The target is sporulation protein YabP from Coprobacillaceae.

Target sequence: MENSIHFEQTPFHHIYLKDRKTLELTGVKNIESFDSLEFLIETTLGYLNIKGSNLSLIRLDQEKCEVSIKGQIDSLNYLAQKKETKNKESMFDKLLK

Starting nanobody, numbered sequentially along the chain: EVQLVESGGGVVQPGGSLRLSCAASGSISSINYMAWYRQAPGKQRELVALINRGGSTSSADSVKGRFTISRVNAKDTVYLQMNSLRPEDTALYYCYMNMRVGGGWASYWGQGTLVTVSS

The predicted pose of the binder on its target:
């Protein structure tokens, strides 16, 4: 099993939502955060916020950049950026070390 | 450089239990989430369970109620408690950690630990 660092975009981002219960995504770069009510996913076209209930991750394939989520899907919302001050840990931690 | 080392695999009878451990060593930075994957012979690798920094978990339907992922906050260690094991749980189990790096993320995988559930 190989370790990897991924900075490149995948070619396509698709969303497939079945019956508001199964969500399949392509073009996924990272899962930024998640719990049973909310997922924040970095896609090739921006951050996608998914809200619902009883959400769980069925499949995460980093090599194919694919994610499958199940639960009750209430909303999907693309964000312009994750946060206005999103670099508090990664950038400052790197600089301070 | 980060290395993940799994332990705790073995041979058990159906209905038995095992606890897998995975420890990270090296230059550990901000861990996004930790997970266990498994791969049975002739099948694709599948996600078993995942835990984020805040301790929230997600697990596959096939293992819900039987497997529990956990972590120790002060250590870079993740566990998988496997109860009520079935022959279909036989697989090579891989530890996975996702870490934030500069403008992206890094994936780290363990070598795998074999779990065999004999009928």
């Amino acid at each position: 099993m190989e370790n990897s660092i991924h900075f490149e975009q995948t070619p396509f981002h698709h969303i497939y939502l079945k019956d508001r219960k199964t969500l399949e995504l392509t073009g996924v770069k990272n899962i930024e955060s998640f719990d049973s009510l909310e997922f924040l996913i970095e896609t090739t076209l921006g951050y996608l916020n998914i809200k619902g209930s009883n959400l769980s991750l069925i499949r995460l394939d980093q090599e194919k950049c694919e994610v499958s989520i199940k639960g009750q899907i209430d909303s999907l919302n693309y964000l312009a950026q994750k946060k206005e001050t999103k670099n508090k840990e990664s950038m400052f931690d790197k600089l301070l070390k | 450089e980060v290395q993940l080392v799994e332990s705790g695999g073995g041979v058990v009878q159906p209905g038995g239990s095992l606890r897998l451990s995975c420890a990270a060593s090296g230059s550990i930075s901000s861990i996004n989430y930790m997970a266990w994957y498994r791969q049975a012979p002739g099948k694709q690798r599948e996600l078993v369970a995942l835990i984020n920094r805040g301790g929230s978990t997600s697990s596959a339907d096939s293992v819900k109620g039987r497997f529990t992922i956990s972590r120790v906050n002060a250590k870079d260690t993740v566990y998988l408690q496997m109860n009520s094991l079935r022959p279909e749980d036989t697989a090579l189990y891989y530890c996975y950690m996702n870490m934030r790096v500069g403008g992206g993320w890094a994936s780290y995988w363990g070598q795998g630990t074999l779990v065999t559930v004999s009928s």

The structures and binding effects described here are a model's informed guesses, and none of them has been measured.

The first trial makes the mutation Ser58Asp in the binder's CDR2, where the serine hydrogen-bonds to the backbone of target Leu57. Predicted affinity is lower than for the starting design, which remains the baseline. The model cannot place the variant with confidence, so there are no new contacts to read. One possibility is that a negative charge sits poorly against this stretch of backbone.

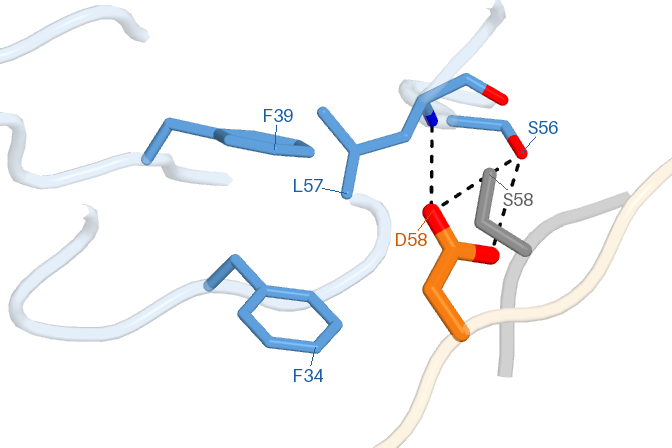
Ser58Asp with target Phe34, Ser56 and Leu57, showing the old side chain in gray, the new one in orange and the target in blue. Each close-up shows one of several predicted models, with close polar atoms joined by dashes; the text counts only contacts that most of the models share.

Ser58Ala takes the same serine, with its bond to target Leu57, and removes the hydroxyl. Swapping in alanine is expected to leave a weaker binder, so the baseline stands. Again no reliable pose emerges. Since alanine adds neither charge nor bulk, the hydroxyl itself probably matters.

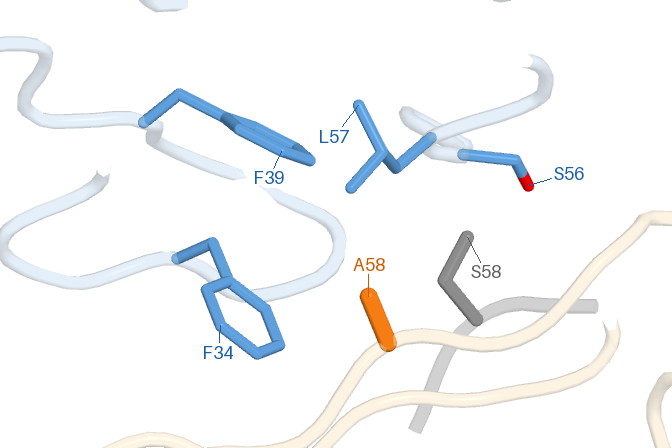
Ser58Ala with target Phe34, Ser56 and Leu57.

Gly104Ala changes a CDR3 glycine that only brushes target His6 and Phe7. The computed call on binding is unfavorable, and glycine stays. The variant's placement is uncertain, and such faint original contacts explain little. The loop may need a backbone shape that glycine adopts more easily.

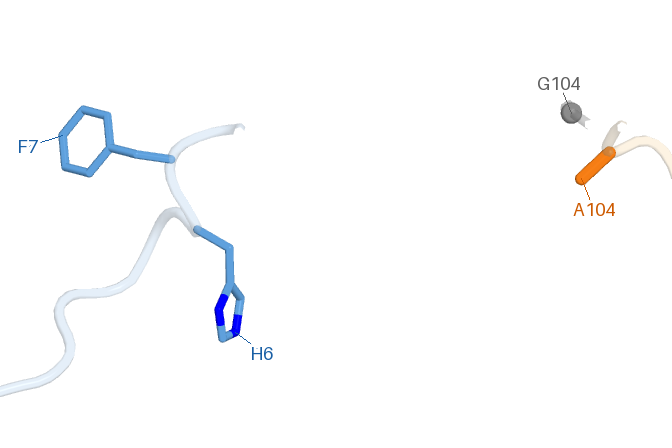
Gly104Ala with target His6 and Phe7.

Tyr33Asn, in CDR1, replaces a tyrosine that rests on target Leu60 and hydrogen-bonds to Gln62. The mutation appears inconsequential for predicted binding and is not carried forward. The binder shifts, and the asparagine bonds to the backbone of target Ile31 instead, which may offset what the tyrosine provided.

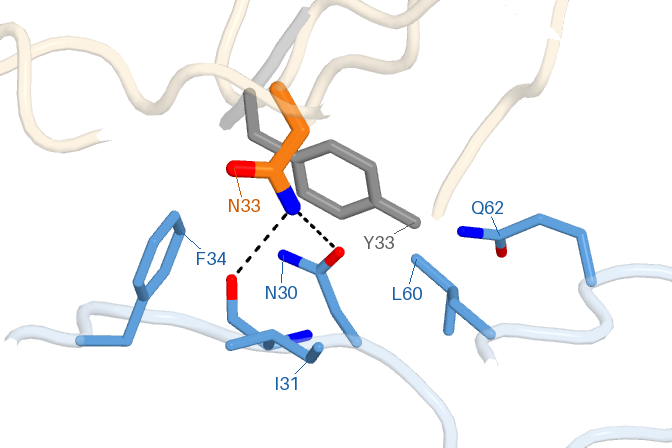
Tyr33Asn with target Ile31, Leu60 and Gln62.

Thr57Glu alters a CDR2 threonine that grazes target Phe34. Predicted affinity is higher, and this variant becomes the baseline. The glutamate makes no lasting contact with the target, but the pose moves and framework Leu47 settles against target Arg59. Any benefit seems indirect, perhaps coming from the way the binder now sits.

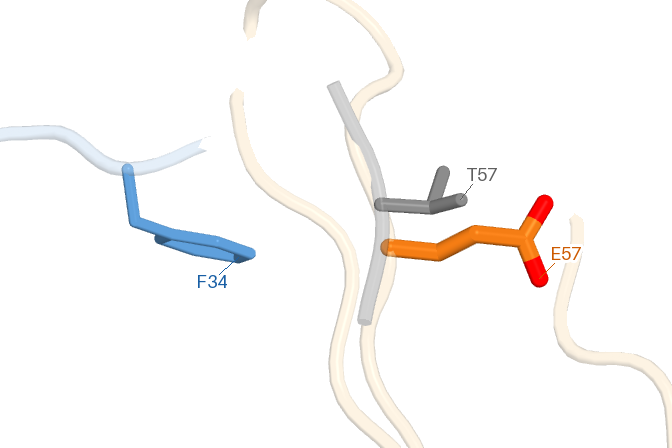
Thr57Glu with target Phe34.

Ser58Arg returns to the CDR2 serine, which in this baseline lies against target Ser56 and Leu57 and still bonds to the Leu57 backbone. Arginine is expected to make a much weaker binder and is dropped. The model finds no convincing way to dock it. A long, charged side chain is probably a poor substitute for a small hydroxyl held so close to the target strand.

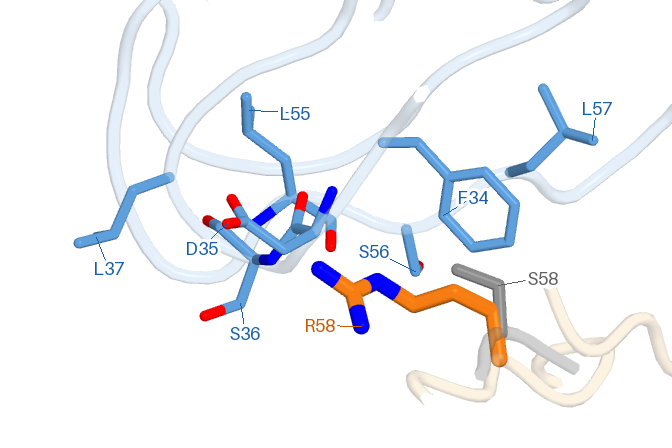
Ser58Arg laid onto the earlier design's pose, with target Phe34, Ser56 and Leu57.

Ser58Ala is now tried on the baseline carrying Glu57, again replacing the serine that touches target Ser56 and Leu57. The predicted verdict is unfavorable, so serine stays. This time there is a pose to inspect: alanine packs against target Phe34 and Leu57, and binder Ser56 gains a bond to the Phe34 backbone. However, position 58 loses its hydrogen bond, and framework Tyr37 loses its bond to target Gln62. The new contacts apparently cannot cover those losses.

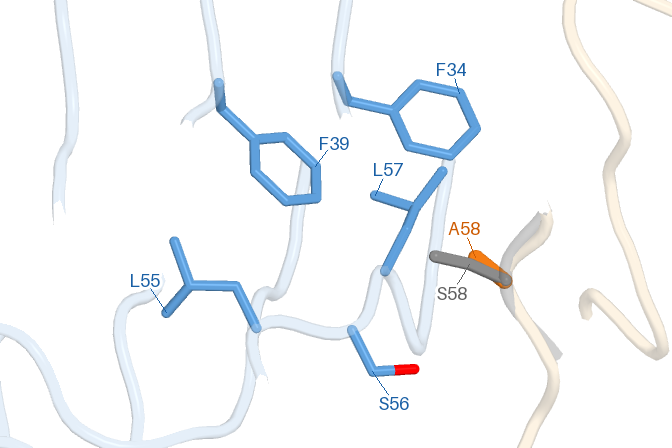
Ser58Ala with target Phe34, Leu55, Ser56 and Leu57.

Asn98Pro removes a CDR3 asparagine that hydrogen-bonds to target Asn30. It appears severely detrimental to predicted binding, and the baseline is unchanged. No trustworthy pose results. Proline lacks the side-chain amide and also restricts the backbone, so either the lost bond or a distorted loop could be responsible.

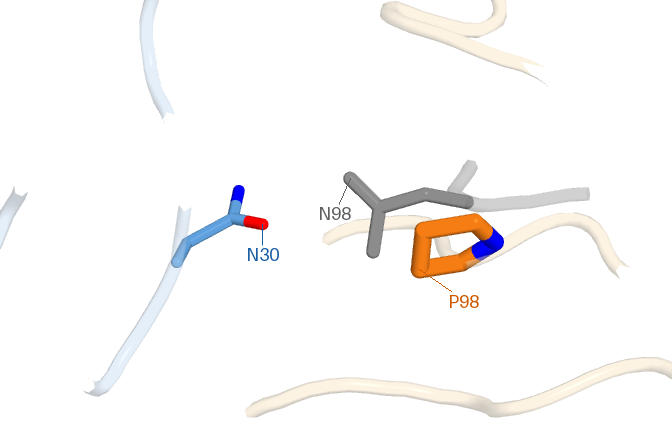
Asn98Pro laid onto the earlier design's pose, with target Asn30.

Gly54Arg adds a side chain at a CDR2 position with no consistent target contact. Computed affinity rises, and Arg54 joins Glu57 in the baseline. The arginine only skims target Asp35, while binder Ser56 gains a bond to the backbone of target Phe34. Binder Leu47, Ser58 and Trp109 each give up some packing. Attraction to the acidic Asp35 may help, but no salt bridge appears and the contacts leave the gain largely unexplained.

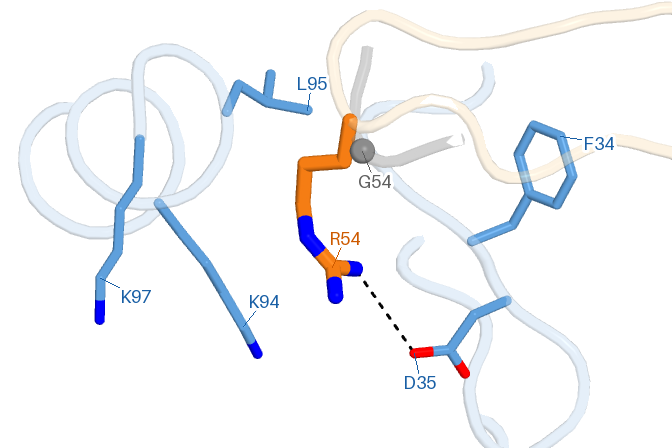
Gly54Arg with target Phe34, Asp35, Lys94 and Lys97.

Glu57Arg reverses the charge of a CDR2 residue that now lightly touches target Phe34. The swap is expected to leave an equally good binder, so glutamate is kept. Arginine touches Phe34 just as lightly, and binder Leu47 picks up packing on target Leu57. With opposite charges faring alike, the earlier gain here is unlikely to reflect a specific charge pairing.

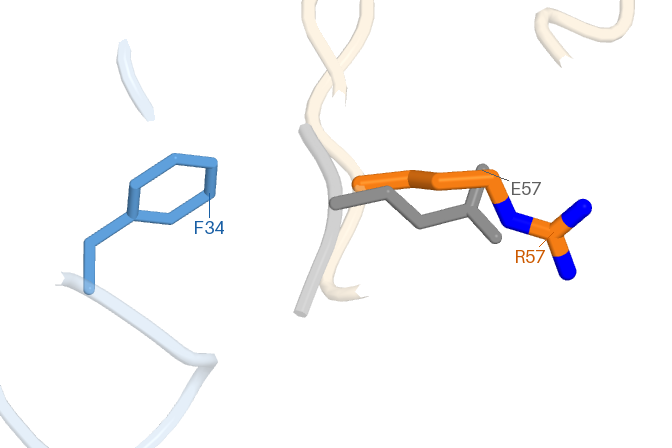
Glu57Arg with target Phe34.

Ser58Tyr puts an aromatic ring in place of the serine that meets target Ser56 and bonds to the Leu57 backbone. The modelled effect on binding is strongly unfavorable, and the mutation is discarded. Tyrosine packs on target Phe34, Leu57 and Ile58 and bonds to the Ile58 backbone, but the binder moves. Its Leu50 loses target Leu57, and its Ser56 loses target Asp35. The ring probably makes room for itself at its neighbors' expense.

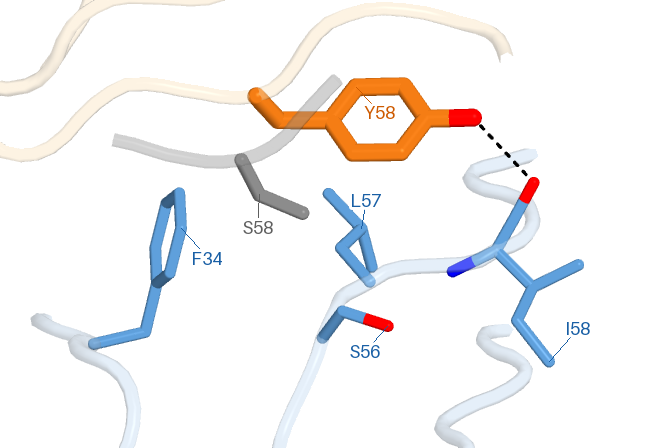
Ser58Tyr with target Phe34, Ser56, Leu57 and Ile58.

Asn52Phe replaces a CDR2 asparagine that both packs on target Phe34 and bonds to its backbone. This appears highly detrimental in the prediction, so asparagine stays. The new ring lies among target Ile31, Phe34 and Leu60 in a shifted pose. New contacts form elsewhere, including a salt bridge from binder Arg100 to target Glu8. But the Phe34 backbone bond goes, as do the bonds from binder Asn32 to target Ile31 and from binder Tyr37 to target Leu60 and Gln62. Hydrophobic contact seems a poor trade for that polar network.

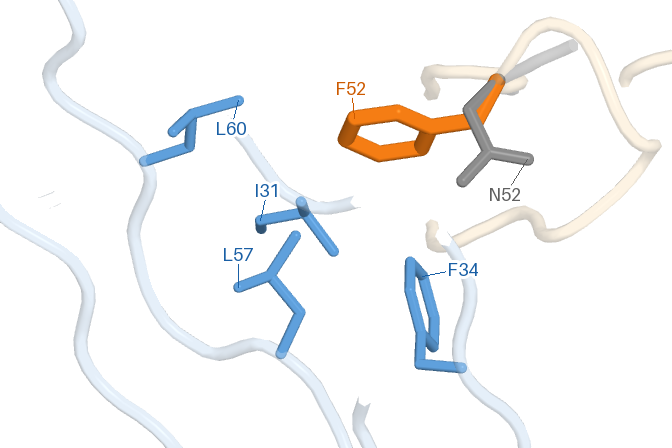
Asn52Phe with the old binder laid onto the new pose, beside target Ile31, Phe34, Leu57 and Leu60.

Ser59Gly strips the side chain from a CDR2 serine in slight contact with target Leu57. Predicted affinity is higher, and Gly59 enters the baseline. The glycine forms a backbone-to-backbone hydrogen bond with Leu57. Binder Leu47, Ser58 and Trp109 regain their packing, and binder Lys64 no longer sits near the like-charged target Lys70. Glycine's flexibility may let the chain line up more closely with the target strand.

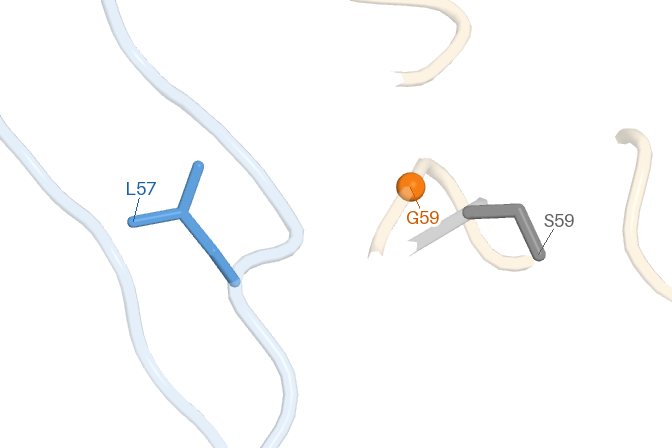
Ser59Gly with target Leu57.

Ser107Leu enlarges a CDR3 serine that just reaches target Gln62. Leucine is expected to leave a far weaker binder and is not kept. It packs on Gln62, as binder Tyr33 now does too, but the pose shifts. Binder Tyr37 loses its bond to Gln62, Leu47 leaves target Arg59, and the new Gly59 backbone bond breaks. Extra bulk here probably nudges the whole interface out of alignment.

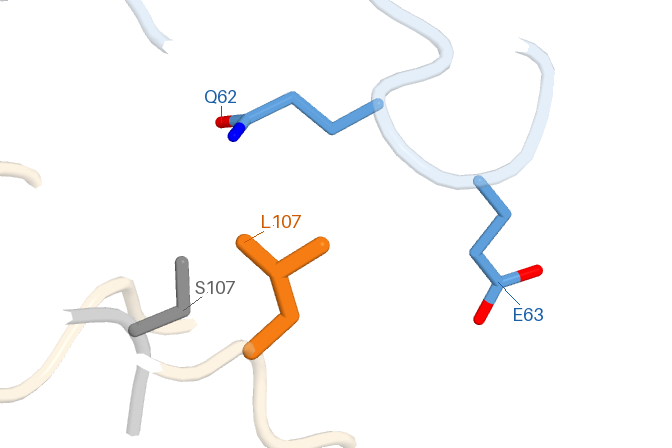
Ser107Leu with target Gln62 and Glu63.

Trp105Lys changes a CDR3 tryptophan that, in the current baseline, lies on target Asn30 and hydrogen-bonds to Glu32. The computed call is favorable, and Lys105 is carried forward. Lysine keeps the Asn30 packing and bonds to the backbone of target Lys29. Binder Arg100 gains a bond to the backbone of target Glu32, while binder Asp61 loses packing on target Lys70. A slim, flexible hydrogen-bond donor may suit this polar patch better than a large ring.

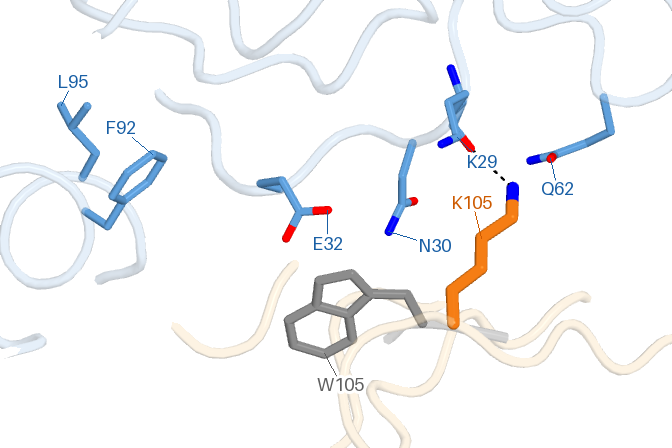
Trp105Lys with target Lys29, Asn30 and Glu32.

Tyr96Met replaces a CDR3 tyrosine that both packs on and hydrogen-bonds to target Gln62. It appears very detrimental to predicted binding, and tyrosine is retained. Methionine hardly reaches Gln62, binder Tyr37 loses hold of it as well, and Arg100 loses its backbone bond. Binder Ser107 gains a bond to Gln62 and Lys105 a salt bridge with target Glu32, apparently without making up the difference. The two tyrosines probably hold Gln62 as a pair.

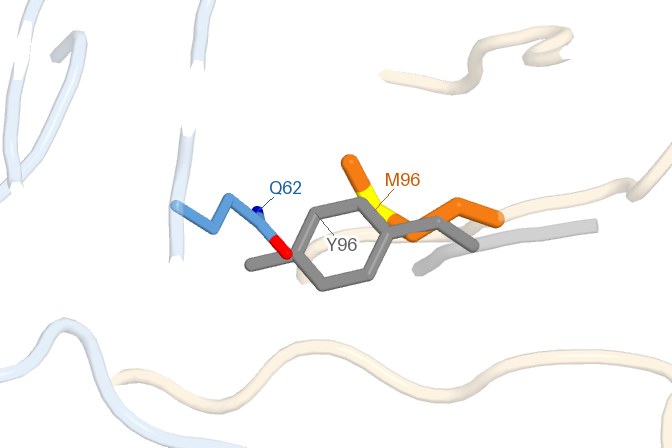
Tyr96Met with target Gln62.

The best design combines Gly54Arg, Thr57Glu, Ser59Gly and Trp105Lys. It is predicted to bind far better than the starting nanobody, and its interface is modelled with confidence.

Final sequence: EVQLVESGGGVVQPGGSLRLSCAASGSISSINYMAWYRQAPGKQRELVALINRRGSESGADSVKGRFTISRVNAKDTVYLQMNSLRPEDTALYYCYMNMRVGGGKASYWGQGTLVTVSS

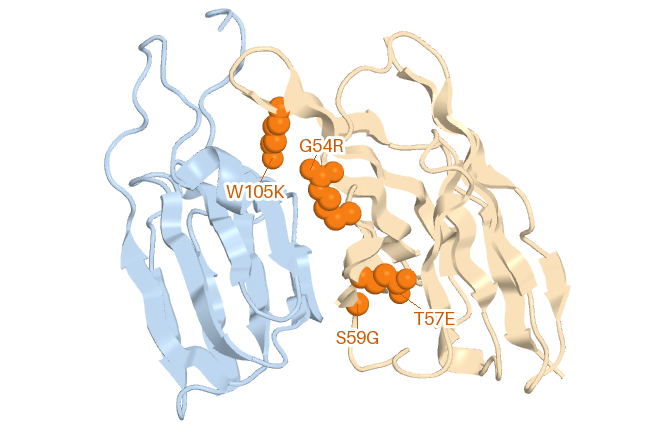
The final complex, with the target in pale blue, the binder in pale orange and the side chains that differ from the start as orange spheres.

For this target, the predictions favor a binder that hydrogen-bonds to exposed backbone. Along target Leu57, that means a small hydroxyl at binder position 58 and glycine at 59. At target Phe34, it means asparagine at 52, with binder Leu50 supplying hydrophobic contact to both Phe34 and Leu57. Target Gln62 is best served by the rings and hydroxyls of binder Tyr37 and Tyr96, while Tyr33 seems more replaceable. The target's polar stretch from Lys29 to Glu32 suits the hydrogen-bonding side chains of binder Asn32, Asn98, Arg100 and Lys105. At the edge of the interface, arginine is favored over glycine at binder position 54, and 57 accepts either charge.

The predictions argue against bulky replacements at binder positions 52, 58 and 107, alanine or aspartate at 58, methionine at 96, proline at 98 and alanine at 104. Above all, they discourage gaining packing at the cost of existing hydrogen bonds.